# A minibinder for a sulfur relay protein: design by design

The site considered here poses a mixed chemical problem. Greasy side chains lie beside charged ones, and stretches of backbone offer hydrogen bonds, so a binder must bury the first without leaving the others unsatisfied. The target is a TusE/DsrC/DsvC family sulfur relay protein from Desulfobulbales. All effects on binding described below come from a structure prediction model; none was measured in a laboratory.

Target sequence: MAELLCSGKKIMLDKDGFMINFEAWDDSVAEVIAKREGVEHLSKKQKEIIEYLRSYYRKHENFPILGSVCKNIKQRGKCVDLQFTNPEKAWKIAGLPKIDGVHFVSHDGGNHFIMEDYC

Starting minibinder, 90 residues: GREQRRLTERFKRETREELRRLIRQAEERIPDPRDRERAIRKLEGMAERAIRDLEEGDEDDDPVDMVVDHINSMFMLRYELRMAVKRANQ

Modelled complex:
């Protein structure tokens, strides 16, 4: 577990880099997590994806289908892949909790990601 | 194209079949009627959204992307039932 201080706010990440305290997230927290994930600054398109992911999670407590994300925010297909490479990175930057026992795995060199059970 | 339409119709059918199967499991494995009804409604909503997404598909969608999305959609439905059963038995 890691603790980050962002603009006077305590931000708790689990050992895999997922945020624990969902409601503490804001734009400055997103930029801090983005830098940890290798994204120097979040573009407008990246922010649109992240905001959609947070809205979806708040409503449904689930991860949306990647193609659906792009259609709903009117970006090109595979927009999550294009903007973040790995959808897990997008989830972390959006400050969403880890889906217990689940991870994203690519069997084709990062072109597609399948949800799988850890154990 | 024609392949995309075939996949869309197949995946819609598979989603409905999976939903029916998961509802039967909820009826068998969740004894409390309120918990059971809540789980079923959530599964129905998830399946409805998945079907809507398939119906709104772009004709230029890559069939491989469609297959991957469908695999993940089915995983999420099964995962949700598993969690609903777990919550109901805690």

On the target, I65, V102, I114 and M115 supply hydrophobic surface, K71 and K78 positive charge, and E116 and D117 negative charge. H60 and H112 add polar, aromatic rings. The starting binder met this surface mostly with its helices 2 and 3. It was the first incumbent, the design against which the next was compared.

## 1. R49K + R82Q

Modeling suggested that, upon R49K + R82Q, the binder lost affinity for the target. In the incumbent, R49 on helix 2 hydrogen-bonded to and packed against the target's H60, while R82 on helix 3 formed a salt bridge with D117. K49 hydrogen-bonded to the target's N72 instead, and Q82 made no lasting contact. Glutamine is neutral, so losing the charge pairing probably contributed, though the two mutations cannot be separated. The incumbent stayed.

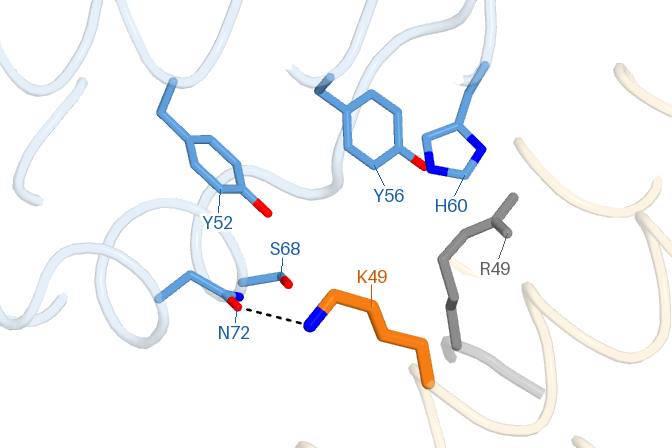
Close-up of R49K, with the old side chain in gray, the new one in orange and target residues, including Y56, H60 and N72, in blue. Dashes in these pictures mark polar contacts in a single prediction; some don't hold up in repeat predictions, and the text doesn't count them.

## 2. D65G + E80Q

Predicted affinity for the target after D65G + E80Q: essentially unchanged. On helix 3, D65 had packed against K78, formed a salt bridge with it and hydrogen-bonded to H112. G65 kept only slight contact with H112. Position 80 touched N62 marginally before and after. Elsewhere, the backbone of the binder's G57 gained a hydrogen bond to K71, while D53 lost its packing on S68. The new bond may have offset part of the loss, but the contacts do not settle it. The pair was not carried forward.

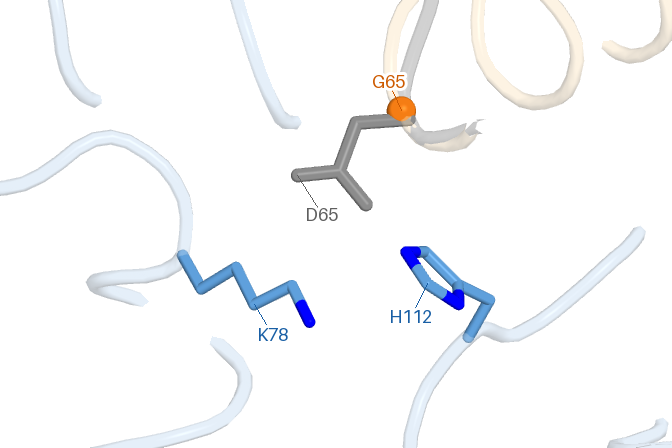
Close-up of D65G, with the target's K78 and H112.

## 3. R49S + N72W

Following R49S + N72W, the complex with the target was predicted to be less stable. The incumbent's R49 held H60, and its N72, in the middle of helix 3, hydrogen-bonded to the backbone of F113 and M115 while packing on I114 and M115. The model could not place either new side chain with confidence, so no replacement contacts can be described. Serine is much smaller than arginine and tryptophan much bulkier than asparagine; either change could have disturbed the fit. The incumbent was kept.

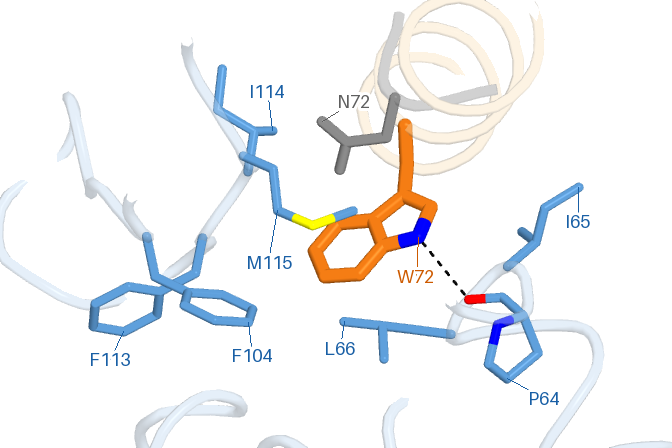
Close-up of N72W, with target residues including I65, F113, I114 and M115.

## 4. D53E + F75W

Modeling suggested that, upon D53E + F75W, the binder lost affinity for the target. D53 on helix 2 had hydrogen-bonded to S68 and packed on it, with its backbone also bonding to K71. F75 on helix 3 had packed across V102, M115, E116 and D117. Neither replacement received a reliable position in the model. Tryptophan is larger than phenylalanine and may not have fitted the same space, but the paired mutations leave the cause open. The incumbent remained in place.

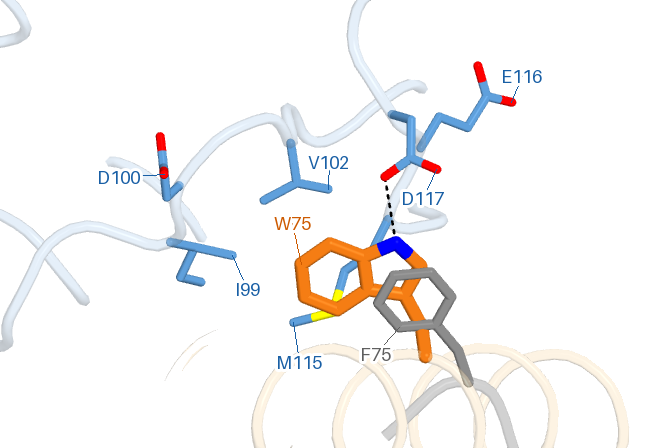
Close-up of F75W, with target residues including V102, M115, E116 and D117.

## 5. E56N + N72Q

Predicted affinity for the target after E56N + N72Q: improved. On helix 2, E56 had only grazed K71, and N56 made no lasting contact. On helix 3, Q72 exchanged the old hydrogen bonds to the backbone of F113 and M115 for bonds to the backbone of P64 and L66, and packed on I65 and M115. K42 also gained a hydrogen bond to the backbone of E61, while V64 lost its packing on H112. Glutamine's longer side chain probably helped it reach the new partners, although E56N was not tested separately. This design became the incumbent, carrying both mutations.

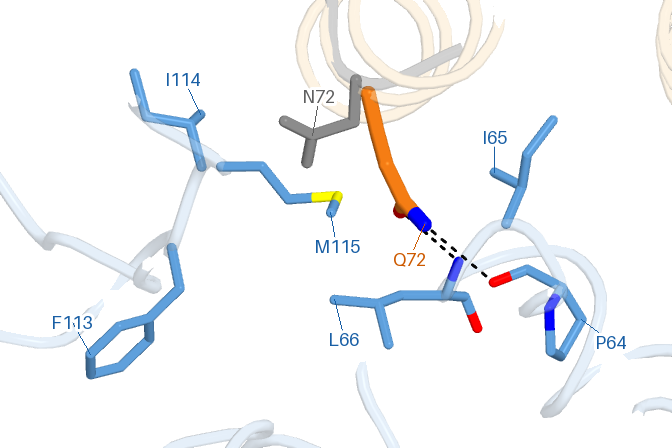
Close-up of N72Q, with target residues including P64, I65, L66 and M115.

## 6. A50L + F75W

Following A50L + F75W, the complex with the target was predicted to be far less stable. A50 on helix 2 had made no steady contact, whereas F75 covered V102, M115, E116 and D117. The model was unsure where either new side chain belonged. Both replacements were larger, so crowding is a plausible explanation, but neither mutation can be singled out. The incumbent was unchanged.

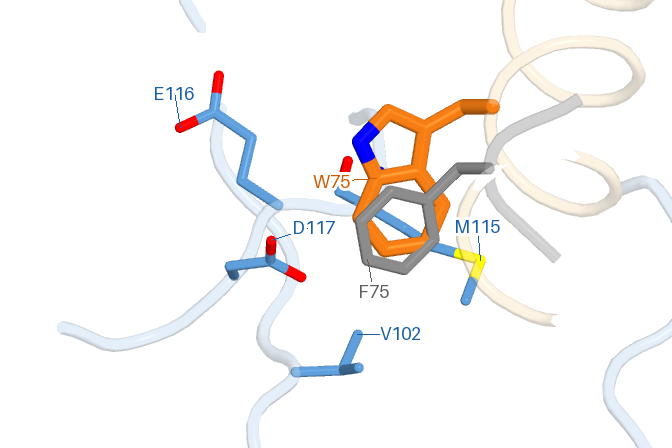
Close-up of F75W, with the target's V102, M115, E116 and D117.

## 7. R49M + Y79I

Modeling suggested that, upon R49M + Y79I, the binder lost affinity for the target. R49 had been hydrogen-bonding to Y56 and H60; M49 still packed on both but made no hydrogen bond. On helix 3, Y79 had packed on I99 and V102 and bonded to the backbone of D100. I79 kept only the packing on V102. R82 picked up a hydrogen bond to the backbone of D100, which was evidently not enough compensation. Both new side chains are nonpolar, and the lost polar contacts probably mattered. The incumbent stood.

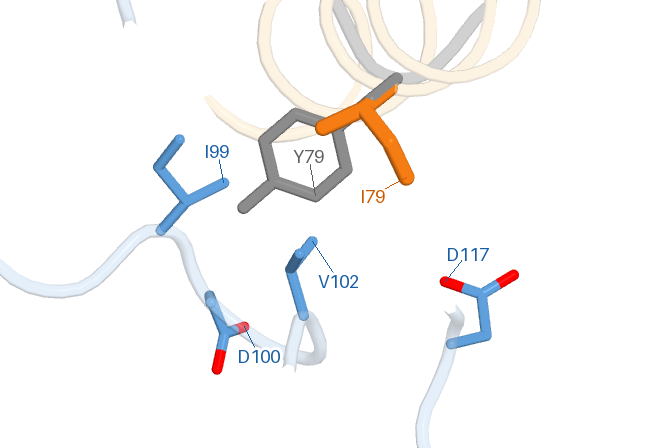
Close-up of Y79I, with the target's I99, D100, V102 and D117.

## 8. S73I

Predicted affinity for the target after S73I: improved. S73 on helix 3 had made only marginal contact with I65, and I73 packed firmly against it. A small polar side chain had given way to a larger hydrophobic one facing a hydrophobic neighbor, which likely accounts for the gain. Since this was the only mutation, the effect belongs to it. I73 joined N56 and Q72 in the new incumbent.

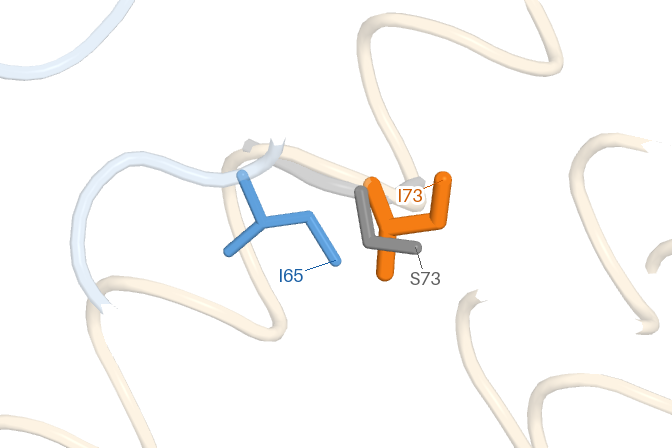
Close-up of S73I, with the target's I65.

## 9. D69S

Following D69S, the complex with the target was predicted to be less stable. D69 on helix 3 had packed on I65 and hydrogen-bonded to the backbone of G67. S69 retained only weak contact with those two residues. Serine is shorter and uncharged, and probably could not maintain the same hold. D69 therefore remained in the incumbent.

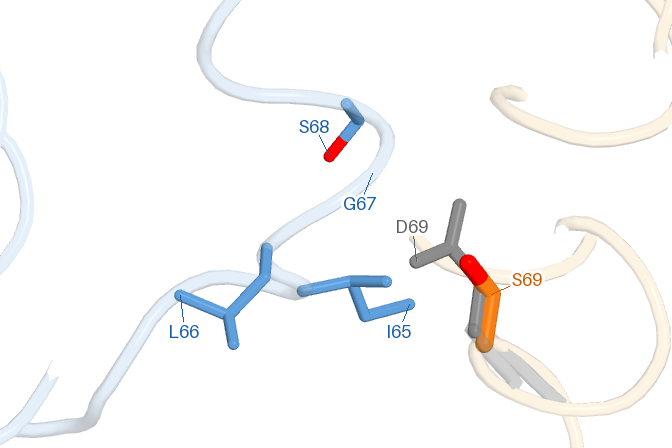
Close-up of D69S, with the target's I65, L66, G67 and S68.

## 10. F75N

Modeling suggested that, upon F75N, the binder lost much of its affinity for the target. The phenylalanine's packing on V102, M115, E116 and D117 disappeared, and N75 offered a hydrogen bond to the backbone of M115 instead. V64 gained packing on H112 and Y79 on D100. Replacing an aromatic side chain with a small polar one probably cost more hydrophobic contact than these gains returned. The incumbent kept F75.

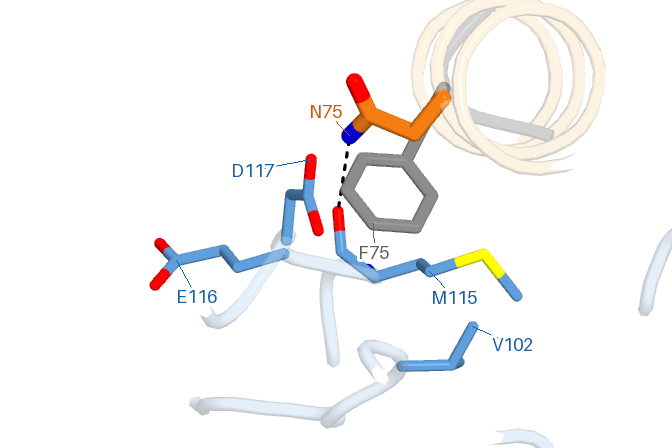
Close-up of F75N, with the target's V102, M115, E116 and D117.

## 11. G57D + F75V

Predicted affinity for the target after G57D + F75V: reduced. In a loop, G57 had barely met K71, and D57 formed a salt bridge with it. V75 still packed on V102, M115 and E116 but lost D117. V64 gained packing on H112, while D65 lost its hydrogen bond to that residue. Valine's smaller, nonaromatic side chain may have covered the surface less well, and the added salt bridge did not rescue the design. The incumbent was retained.

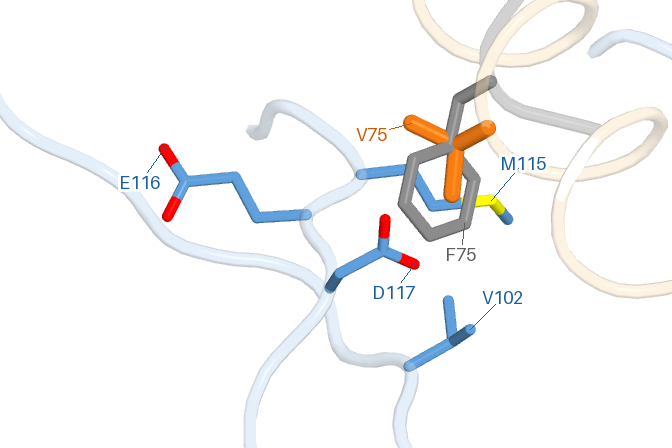
Close-up of F75V, with the target's V102, M115, E116 and D117.

## 12. V68N + F75I

Following V68N + F75I, the complex with the target was predicted to be less stable. On helix 3, V68 had packed on H112; N68 packed on I114 instead. I75 still packed on all four of phenylalanine's partners. Elsewhere, I71 gained packing on I114, but D65 lost its bond to H112, Y79 its packing on V102 and R82 its salt bridge with D117. Those losses may explain the result better than position 75's own contacts do. Neither mutation was carried forward.

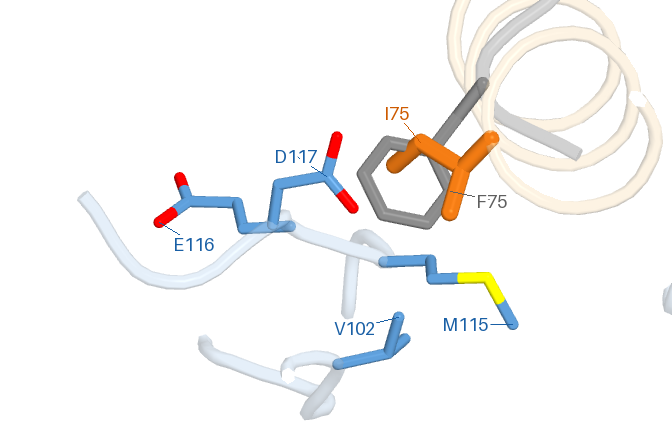
Close-up of F75I, with the target's V102, M115, E116 and D117.

## 13. K42R + A50K

Modeling suggested that, upon K42R + A50K, the binder lost affinity for the target. On helix 2, K42 had hydrogen-bonded to the backbone of E61, and R42 bonded to the backbone of both H60 and E61. Position 50 made only slight contact with I65 before and after. The listed contacts therefore do not explain the decline; an additional hydrogen bond simply did not bring a better prediction. The incumbent kept K42 and A50.

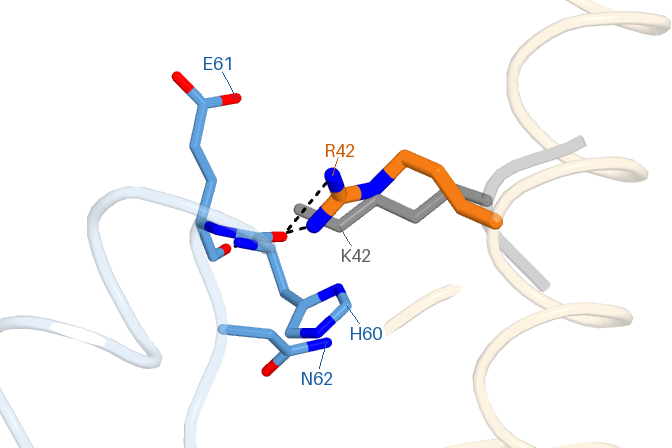
Close-up of K42R, with the target's H60, E61 and N62.

## 14. R49A

Predicted affinity for the target after R49A: greatly reduced. R49 had hydrogen-bonded to Y56 and H60 and packed on H60, whereas A49 made no steady contact. K42 also lost its bond to the backbone of E61, and I71 gained packing on I114. Alanine has neither arginine's length nor its charge, which probably explains much of the loss. With no second mutation involved, this was direct evidence for R49, and the incumbent kept it.

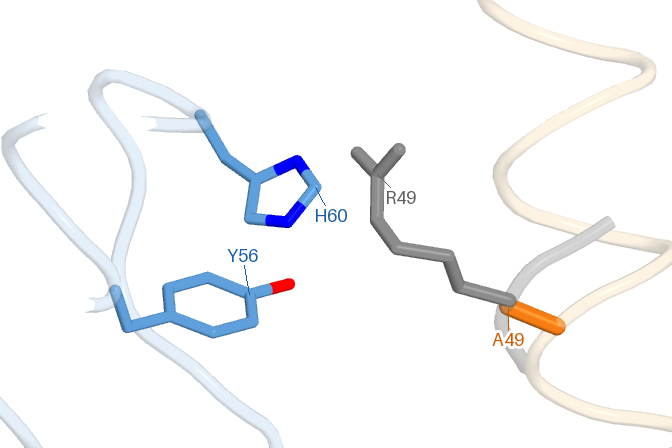
Close-up of R49A, with the target's Y56 and H60.

## 15. V68Q + Q72I

Following V68Q + Q72I, the complex with the target was predicted to be far less stable. V68 had packed on H112, while Q72 had hydrogen-bonded to the backbone of P64 and L66 and packed on I65 and M115. Neither new side chain could be located confidently. Isoleucine cannot make side-chain hydrogen bonds, so losing those of Q72 is one likely contribution, but V68Q may have added to the damage. The incumbent held.

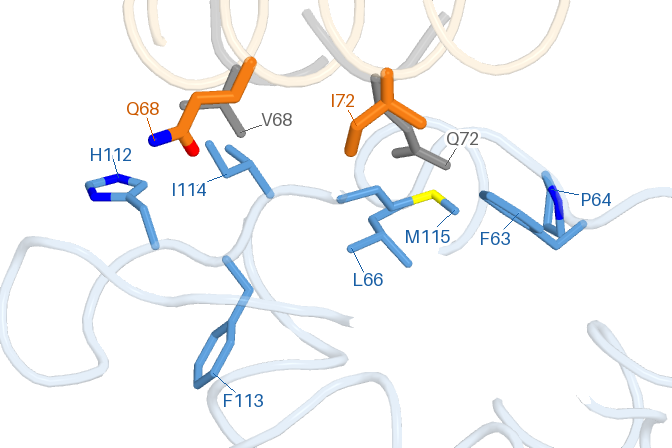
Close-up of V68Q and Q72I, with target residues including P64, L66, H112 and M115.

## 16. K42F + D53G

Modeling suggested that, upon K42F + D53G, the binder gained affinity for the target. K42's hydrogen bond to the backbone of E61 gave way to packing by F42 on E61 and N62. D53 had hydrogen-bonded to S68, and G53 made no lasting contact. The aromatic ring's broader packing may have outweighed the lost hydrogen bonds, though the two mutations were not separated. Both entered the new incumbent.

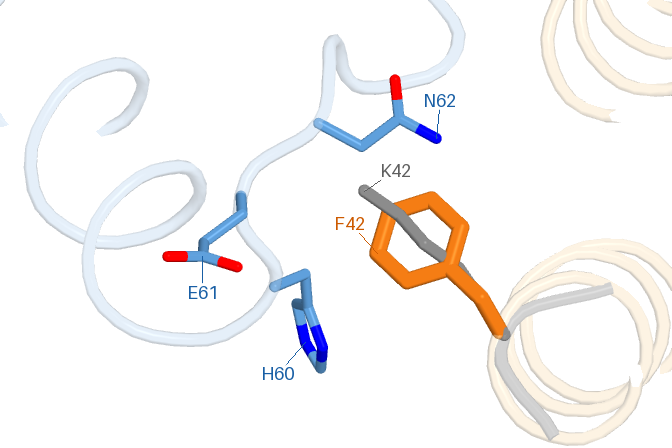
Close-up of K42F, with the target's H60, E61 and N62.

## The final design

This last incumbent was the best design overall, with predicted affinity far above that of the starting binder. It carries K42F + D53G + E56N + N72Q + S73I, and its interface was modeled with confidence.

Final sequence: GREQRRLTERFKRETREELRRLIRQAEERIPDPRDRERAIRFLEGMAERAIRGLENGDEDDDPVDMVVDHIQIMFMLRYELRMAVKRANQ

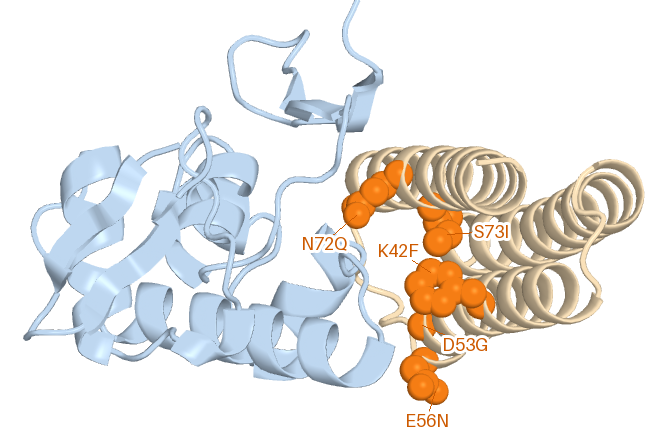
The whole final complex, with the target in pale blue, the binder in pale orange and the side chains that differ from the start as orange spheres.

## What this target wants from a binder

The predictions favor a helix 3 that combines hydrophobic cover with well-placed polar groups. At position 75 they favor phenylalanine, packed against V102, M115, E116 and D117. Asparagine alone was far worse there, and tryptophan, valine and isoleucine all appeared in weaker designs, though always with a second mutation. Position 73 favors a hydrophobic side chain against I65, as S73I showed by itself. Position 69 favors aspartate over serine.

Position 72 appears to suit glutamine, which can bond to the backbone of P64 and L66 while packing on I65 and M115. Tryptophan and isoleucine fared poorly there, but only in pairs. Y79, V68 and R82 also look worth keeping, with the same reservation.

On helix 2, arginine at position 49 is strongly favored for engaging Y56 and H60. Alanine alone was far worse, and lysine, serine and methionine came with losses in paired designs. Phenylalanine at position 42 looks promising beside E61 and N62, but its benefit was never separated from D53G.

Not every contact deserves equal protection: D65G, paired with E80Q, left the prediction about level despite losing a salt bridge. The predictions advise against trading F75's packing for polarity, stripping R49 back to a small side chain, or assuming that one more hydrogen bond or salt bridge will repair a weakened interface.